# Designing a minibinder for an acidic surface of a DUF6630 protein

A surface crowded with carboxylates poses a problem of solvation: charged groups are already well served by water, and a binder must repay the cost of displacing it. The site studied here, on a DUF6630 domain-containing protein from Bacillota, was such a surface, formed largely by loops rich in aspartate and glutamate.

Target sequence: MTNELNKEIFTSIVELLTEDSSVRSAIEACLASPWDYFDENIDRYDDRGIEDDESEDTIVWIGIADELIESGNAIELDWKAELEDFTYFMKELADQKNLPLQDEWLDEDGDIPSWCKVLDEKWEEAGCCLGAMDIDSDSYVMFVCRRETLTELIQLGQKVGFRLDFAKNM

Starting 66-residue minibinder: VPGMDRFFERRRATPEEEREARAFLAAYEAELRRSYLGEPSEAGLRRALRKRGKEFLREIRRERAR

Folding the sequences together gives this model.
């Protein structure tokens, strides 16, 4: 059972990640009854190999990632994703924040962390960077945020036992 | 790997299906450990094996229905 302090921390994390009321409402419901949320969203959890032998905190963490992805507030890419896939999906996030992304900035022989490092450098003047949620998988769940916000997110994640970090550090 | 007996039971795997899947997943597990360049968590590994095991069972059942 997720304790009340952890519920407050998860709520703070969601509020820092997005202002999207649909995401906030869905996670509020998840925190109130994680196993009801699990049952209502069973296909998402089954697609991730998550069954009812997981903790409530894991159900909440994965719920946050999935709600962000489904609402377009985060993207998820396999670690082997090619540059073309990375730029296609990352442009959707960048456009939401009016951030530039030019294909020639990125080395097609690189990988997701190296591409995120370049974007963090290009977006420095805007005060933005790429964060990631570690969901203990072979994929990257990434979002755009302000650098100072990500620093706070990292500390909050540690308090609930889940890793948030700069995407380049994943 | 904990949880795999229940996994096969829930999917009503035949003994042959289970034997084949376990052999495949053992090789897949070894590959995952090399690809992560580190030690995957027990929970993360279990999730990966469930995901791939589901796909594997679907594939062999599809092939055998032909």
């Amino acid at each position: 059972m997720t304790n009340e302090l952890n519920k407050e921390i998860f709520t703070s994390i969601v509020e820092l990640l997005t202002e999207d009321s649909s995401v906030r409402s869905a996670i509020e419901a998840c925190l109130a009854s994680p196993w009801d949320y699990f049952d209502e969203n069973i296909d998402r959890y089954d697609d991730r190999g998550i069954e009812d032998d997981e903790s409530e905190d894991t159900i909440v963490w994965i719920g946050i990632a999935d709600e962000l992805i489904e609402s377009g507030n985060a993207i998820e890419l396999d670690w082997k994703a090619e540059l073309e896939d990375f730029t296609y999906f990352m442009k959707e996030l960048a456009d939401q924040k009016n951030l530039p992304l030019q294909d020639e900035w990125l080395d097609e022989d690189g990988d997701i962390p190296s591409w995120c490092k370049v974007l963090d450098e290009k977006w420095e003047e805007a005060g933005c960077c790429l964060g990631a949620m570690d969901i203990d998988s072979d994929s990257y769940v990434m979002f755009v945020c302000r650098r100072e916000t990500l620093t706070e997110l990292i500390q909050l994640g540690q308090k609930v036992g889940f890793r948030l970090d700069f995407a380049k550090n994943m | 790997v904990p949880g795999m007996d229940r996994f096969f039971e829930r999917r009503r795997a035949t003994p042959e299906e289970e034997r084949e899947a376990r052999a495949f997943l053992a090789a897949y597990e070894a590959e995952l450990r090399r690809s992560y360049l580190g030690e995957p968590s027990e929970a993360g590994l279990r999730r990966a094996l469930r995901k791939r095991g589901k796909e594997f069972l679907r594939e062999i059942r599809r092939e055998r229905a032909r």

All structures and binding effects below were computed, and only experiment could confirm them. Each mutant was made from, and compared with, the best design so far, termed the baseline. Mutations always refer to the binder.

## 1. R10N and G44D

Binder Arg10, in helix 1, formed salt bridges with target Glu51 and Asp52, while Gly44, in helix 3, hydrogen-bonded through its backbone to target Asp136. The predicted affinity conferred by R10N with G44D trailed far behind that of the baseline. No reliable binding mode emerged. Losing a cation or placing an acid beside Asp136 could each have been responsible.

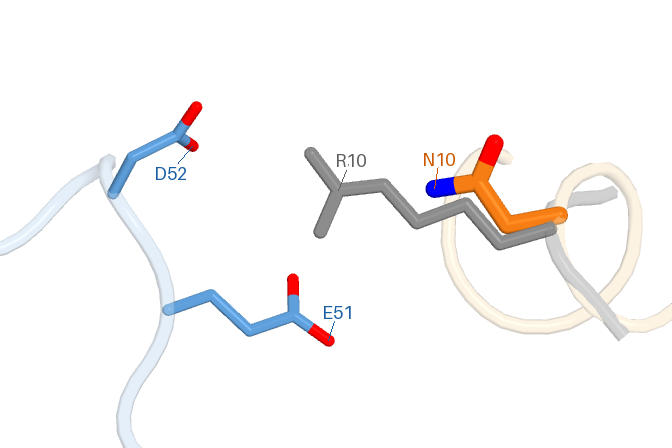
R10N laid onto the earlier pose near Glu51 and Asp52, with the old side chain gray, the new one orange and target residues blue. Throughout, dashed lines are the polar contacts of just the one model drawn; the text follows the consensus of the predictions, so the two can differ.

## 2. S41A and R47M

The binder's loop residue Ser41 hydrogen-bonded to target Asp136. Arg47, in helix 3, lay against target Gly49 and Ile50, paired with Glu54 and hydrogen-bonded to the Ile135 backbone. The computed outcome for S41A with R47M was a large loss. The complex could not be modelled with confidence, perhaps because neither replacement could supply the former polar bonds.

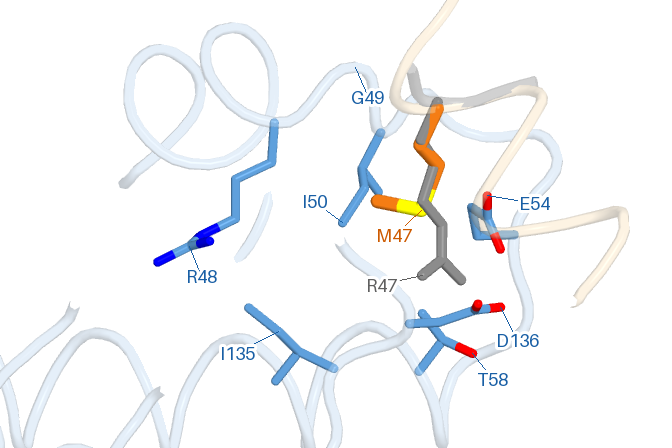
R47M laid onto the earlier pose near target Gly49, Ile50, Glu54 and Ile135.

## 3. F7M and R47P

Binder Phe7, in helix 1, only grazed target Glu51, whereas Arg47 engaged the target from Gly49 to Glu54. Introducing F7M and R47P brought a steep decline in predicted binding. The mutant had no dependable placement. Proline removed a charge and may have distorted helix 3, although its effect was not isolated.

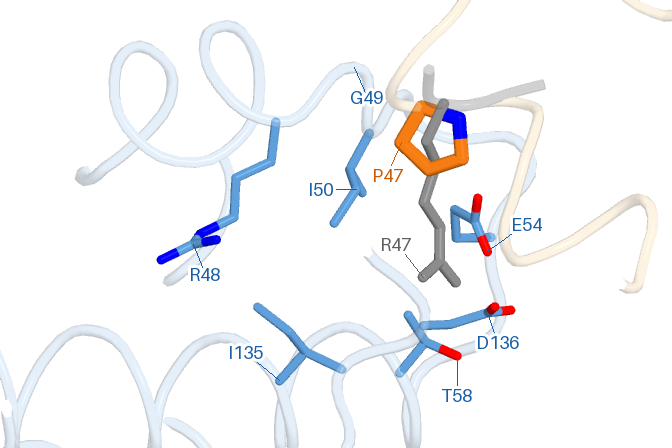
R47P laid onto the earlier pose near target Ile50, Glu54 and Ile135.

## 4. K51E

Binder Lys51, in helix 3, rested against target Asp47 and Arg48. The modelled affinity with K51E fell far below the baseline's. No convincing complex formed, probably because the acidic surroundings repelled glutamate despite the nearby arginine.

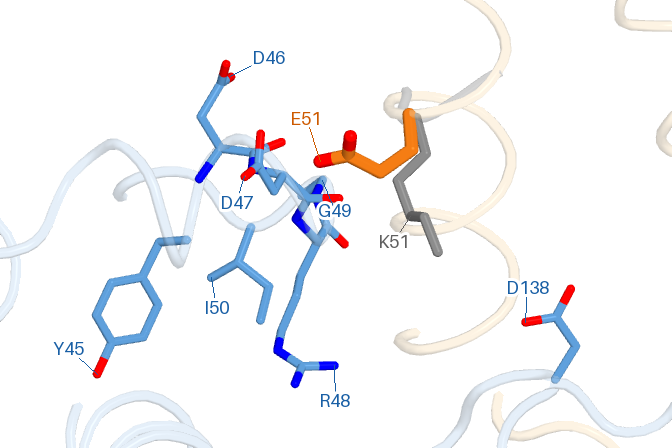
K51E laid onto the earlier pose near target Asp46, Asp47, Arg48 and Asp138.

## 5. Y36R

Binder Tyr36, in helix 2, had no persistent contact with the target. The predicted outcome for Y36R was a large gain, and this mutant became the baseline.

Arg36 formed a salt bridge with target Asp111. Helix 2 also engaged more broadly, with Tyr28 hydrogen-bonding to target Trp79 and Asp138, and Glu31 packing against Trp79. The binder's Arg10, Arg46 and Lys51 lost contact with target Asp52, Glu54 and Asp47, respectively. The added charge may have helped seat helix 2, outweighing those losses.

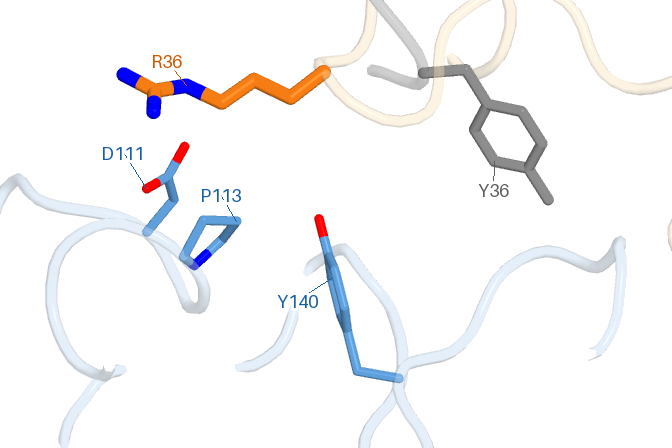
Y36R near target Asp111, Pro113 and Tyr140, with the old binder laid onto the new pose.

## 6. R11H and R47D

Binder Arg11, in helix 1, paired with target Asp46, and Arg47 now bridged target Glu54 and Asp136 while touching Ile50. Introducing R11H and R47D sharply reduced expected binding. No trustworthy pose remained. Histidine is mostly neutral and aspartate would face other acids, so either could have contributed.

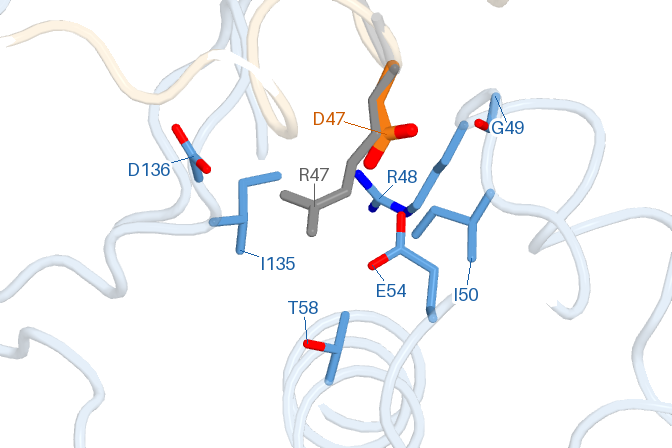
R47D laid onto the earlier pose near target Ile50, Glu54 and Asp136.

## 7. P40I

The binder's loop residue Pro40 just brushed target Asp136. The predicted affinity conferred by P40I was far below that of the baseline. The binding mode became uncertain, which so marginal a contact did not explain.

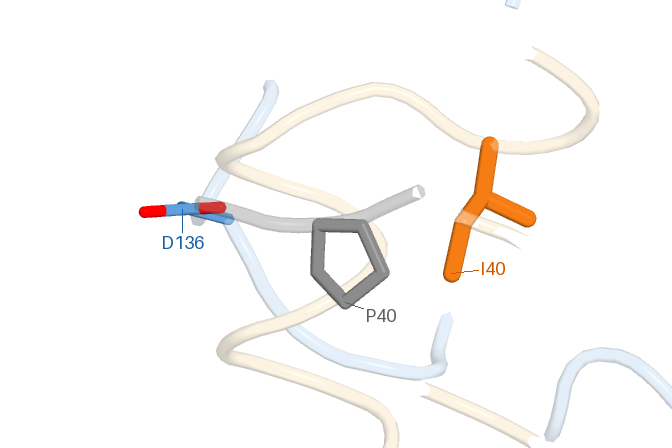
P40I laid onto the earlier pose beside target Asp136.

## 8. R11K and E39Q

Binder Arg11 formed a salt bridge with target Asp46, while Glu39, in the loop, had no lasting partner. The computed outcome for R11K with E39Q was a gain, and both were carried forward. Lys11 preserved the bridge and Gln39 remained unengaged. The contacts thus offered no explanation, although shedding a negative charge may have eased long-range repulsion.

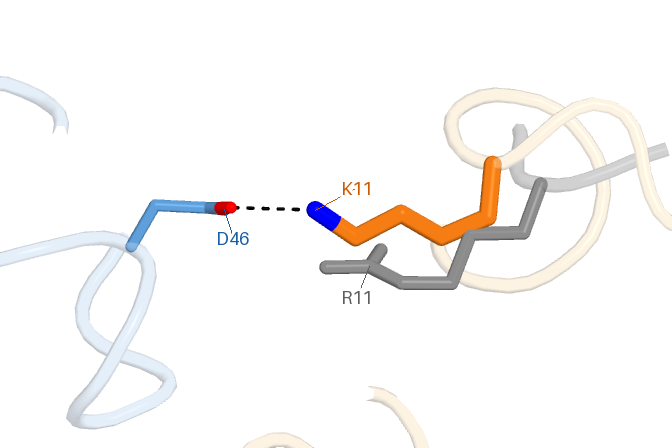
R11K beside target Asp46.

## 9. A48H and K51E

In helix 3, binder Ala48 sat against target Asp138, and Lys51 now paired with that aspartate while touching Arg48. Introducing A48H and K51E caused a large decline in predicted binding. No credible pose was found. K51E alone had done likewise, so histidine's contribution remained unknown.

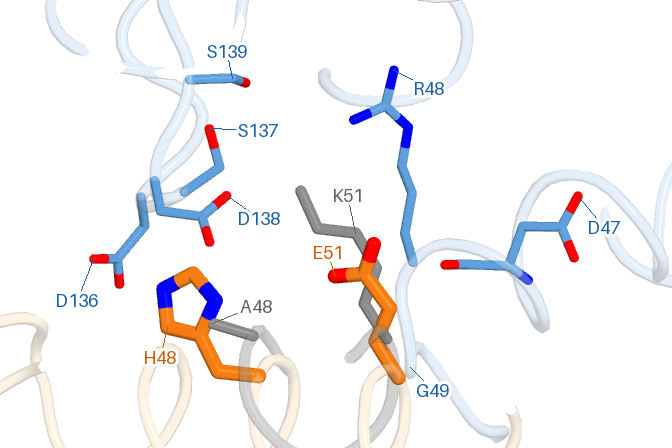
K51E and A48H near target Asp47, Arg48 and Asp138.

## 10. R52N

Binder Arg52, in helix 3, bridged target Asp78 and Asp138. The modelled affinity with R52N trailed the baseline's. Asn52 hydrogen-bonded to Asp138 but no longer reached Asp78, suggesting that a short, neutral amide could not replace a long cation here.

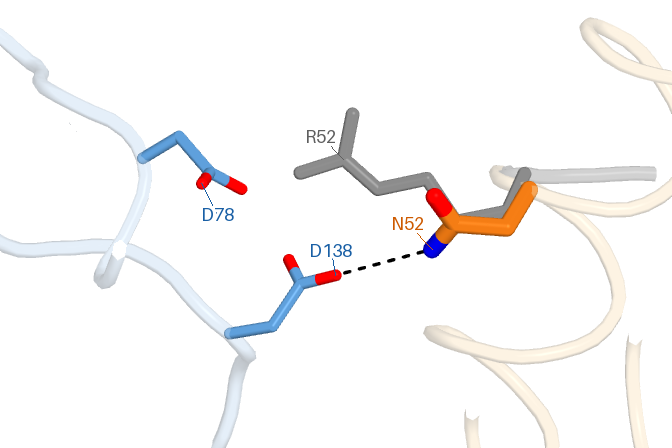
R52N near target Asp78 and Asp138.

## 11. L37W and R50E

The binder's loop residue Leu37 packed against target Trp79, Asp138 and Tyr140. Arg50, in helix 3, paired with target Glu51 and Asp53 and hydrogen-bonded to the Gly49 backbone. The predicted outcome for L37W with R50E was a loss.

Trp37 extended its packing to target Ser139 and Met170 and hydrogen-bonded to Tyr140, but Glu50 faced the like charge of target Glu51. Binder Arg36 and Lys51 lost their salt bridges, and Lys51 lay close to the positive target Arg48. Poorer electrostatics plausibly outweighed any benefit from packing.

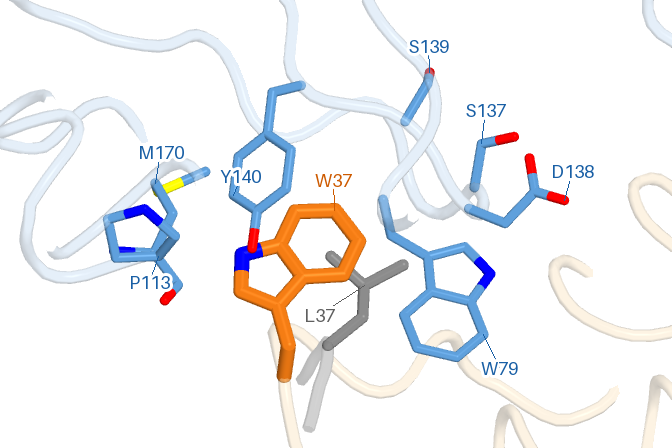
L37W near target Trp79, Asp138, Ser139, Tyr140 and Met170.

## 12. L37N and R52Y

Binder Leu37 lay against target Trp79, Asp138 and Tyr140, and Arg52 linked target Asp78 and Asp138. Introducing L37N and R52Y greatly weakened computed binding. The mutant could not be placed reliably, possibly because it surrendered nonpolar packing and charge pairing together.

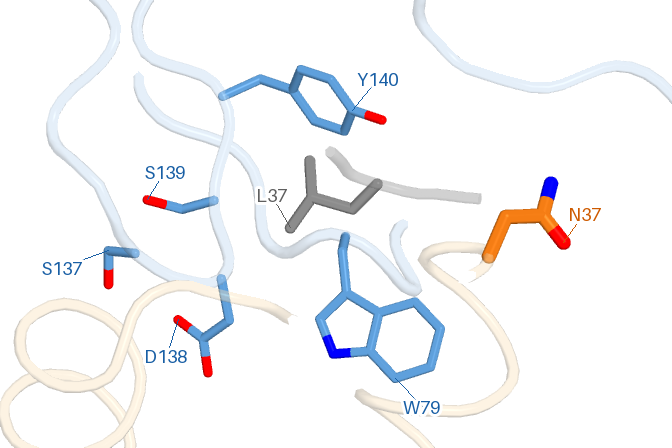
L37N laid onto the earlier pose near target Trp79, Asp138 and Tyr140.

## 13. K11A and R47E

Binder Lys11 paired with target Asp46, and Arg47 with target Glu54 and Asp136. The predicted affinity conferred by K11A with R47E fell far short of the baseline's. No well-defined complex emerged, consistent with removing one cation and reversing the charge of another.

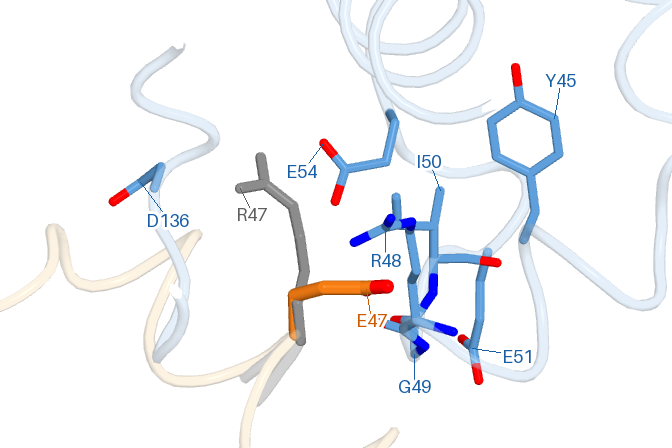
R47E laid onto the earlier pose near target Ile50, Glu54 and Asp136.

## 14. A48K

Binder Ala48 packed against target Asp138. The modelled outcome for A48K was a loss. Lys48 did pair with Asp138, but the binder shifted. Its Arg46 gained a bridge to target Asp53 and its Arg47 a bond to the Ile135 backbone, while Tyr28 lost its hydrogen bonds and Glu31 its packing on target Trp79. The longer side chain apparently dislodged helix 2.

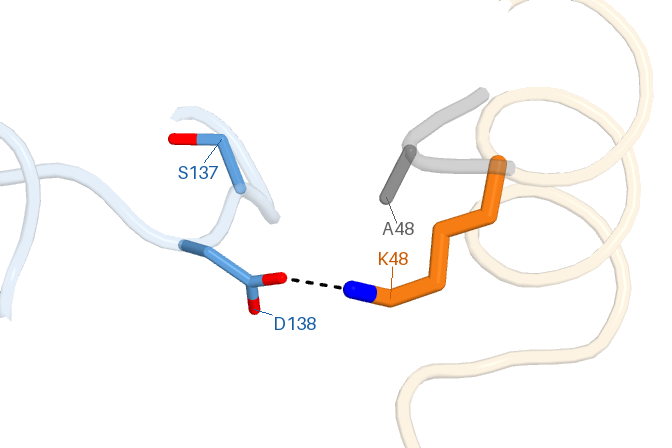
A48K near target Ser137 and Asp138.

## 15. R47H

Binder Arg47 lay along target Gly49 and Ile50, bridged Glu54 and Asp136, and hydrogen-bonded to the Asp136 backbone. Introducing R47H produced a steep decline in predicted binding. This mutation alone left the pose unresolved, suggesting that histidine lacked the necessary reach and charge.

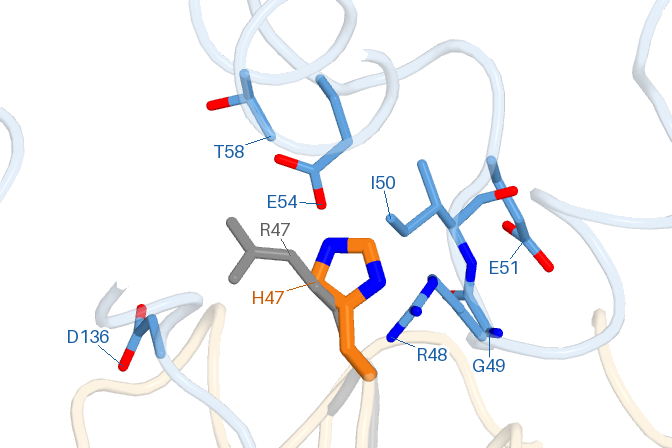
R47H laid onto the earlier pose near target Gly49, Ile50, Glu54 and Asp136.

## 16. E31S and R47T

Binder Glu31, in helix 2, packed against target Trp79 and paired with Lys80, while Arg47 spanned target Glu54 and Asp136. The expected affinity with E31S and R47T lay far below the baseline's. No reliable arrangement was found. Both replacements were probably too short and too weakly polar to sustain those interactions.

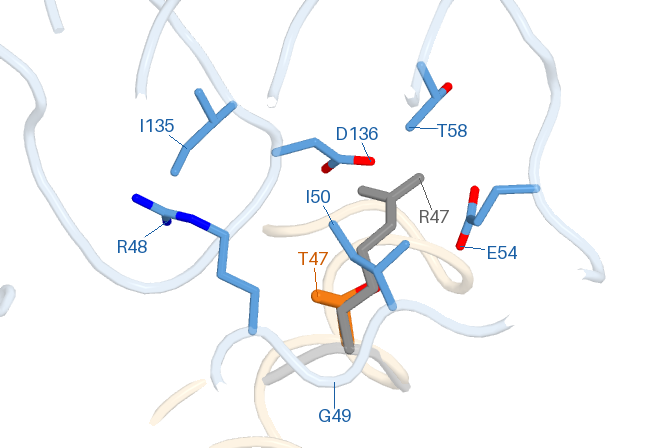
R47T laid onto the earlier pose near target Ile50, Glu54 and Asp136.

## 17. P40I and E55Q

Binder Pro40 now packed against target Asp136, while Glu55, in helix 3, made no consistent contact. The predicted outcome for P40I with E55Q was a gain, and the pair entered the baseline.

Ile40 touched both Asp136 and Ser137 of the target, Gln55 stayed unengaged, and binder Arg36 lost its bridge to target Asp111. Broader packing or reduced negative charge may have helped. Since P40I alone had fared far worse on an earlier baseline, any benefit from it appeared to depend on context.

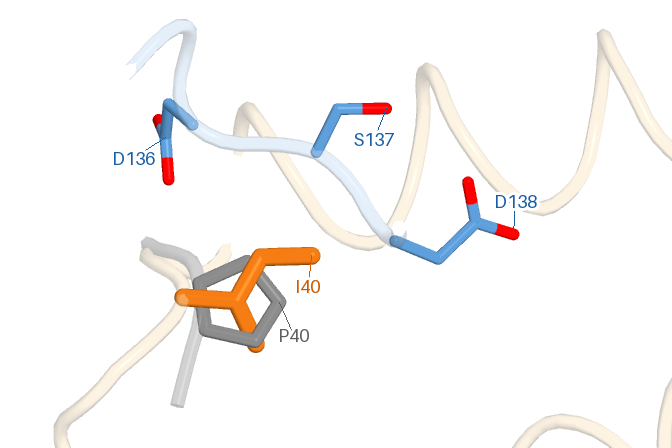
P40I near target Asp136, Ser137 and Asp138.

## 18. R36K and R50W

Binder Arg36 now lacked a steady partner, whereas Arg50 paired with target Glu51 and bonded to the Gly49 backbone. Introducing R36K and R50W lowered computed binding. Lys36 remained free. Trp50 touched target Gly49 and hydrogen-bonded to the Asp46 backbone, but the salt bridge was gone, and binder Arg47, Lys51 and Lys54 each lost packing. The bulky, neutral ring may have loosened helix 3.

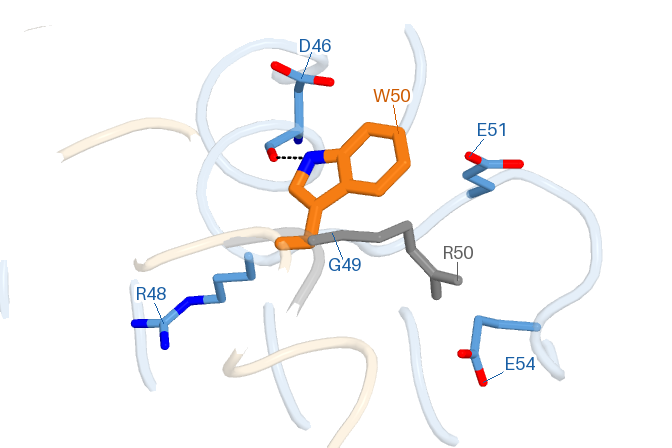
R50W near target Asp46, Gly49 and Glu51.

## 19. E31M and R47K

Binder Glu31 contacted target Trp79 and Lys80, and Arg47 bridged target Glu54 and Asp136. The predicted affinity conferred by E31M with R47K trailed far behind the baseline's.

The binder shifted, bringing its Met31 against target Asp138 and its Ala30 against Trp79. Lys47 kept target Gly49 and Glu54 but lost Ile50 and Asp136. The salt bridges from helix 1 and the bond from binder Tyr28 to Trp79 also disappeared. Lysine may have been unable to mimic arginine's broad guanidinium group, although E31M could share responsibility.

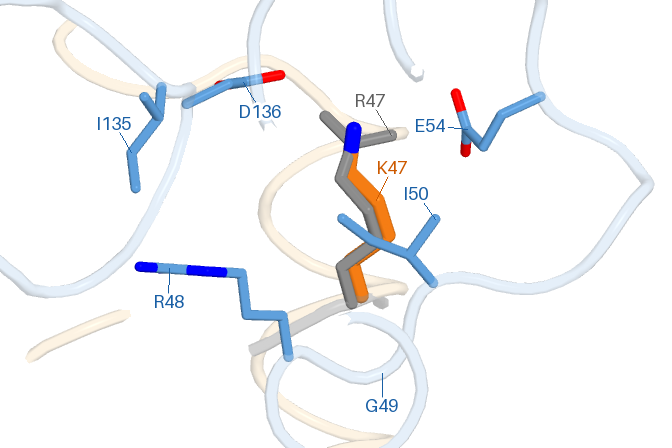
R47K near target Gly49, Ile50, Glu54 and Asp136.

## What the target wanted from a binder

The best design was mutant 17, carrying R11K, Y36R, E39Q, P40I and E55Q. Its interface was modelled with confidence, and its predicted binding far exceeded that of the starting design.

Final sequence: VPGMDRFFERKRATPEEEREARAFLAAYEAELRRSRLGQISEAGLRRALRKRGKQFLREIRRERAR

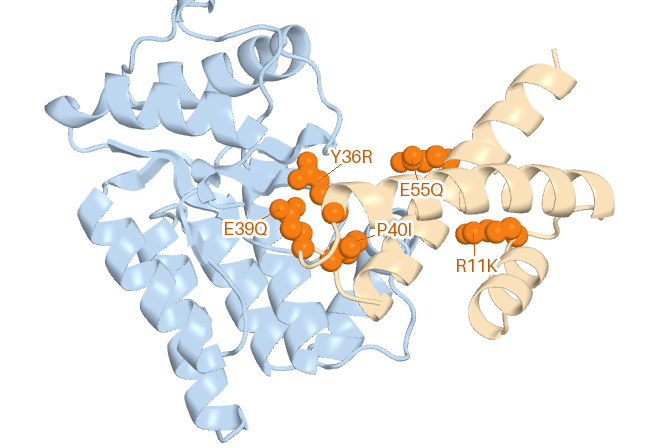
The whole final complex, with the target pale blue, the binder pale orange and side chains that differ from the start as orange spheres.

The predictions favored long cations along binder helix 3: Arg47 between target Glu54 and Asp136, Arg50 at Glu51, Lys51 at Asp138, and Arg52 between Asp78 and Asp138. Binder Lys54 and Arg58, neither of them varied, met target Asp46 and Asp47. From helix 1, Arg10 and Lys11 paired with target Glu51 and Asp46.

Around target Trp79, the models favored close packing from binder Glu31, Leu32 and Ser35, with hydrogen bonds from Tyr28. Glu31 was an acid with a suitable partner, target Lys80. In the loop, Ile40 and the hydroxyl-bearing Ser41 met target Asp136. Arginine at binder position 36 was favored over tyrosine, though its salt bridge did not persist, and neutral amides at 39 and 55 accompanied gains.

The predictions argued against replacing binder Arg47, placing acids opposite the target's carboxylates, or enlarging Ala48, where even a new salt bridge did not compensate for displacing helix 2.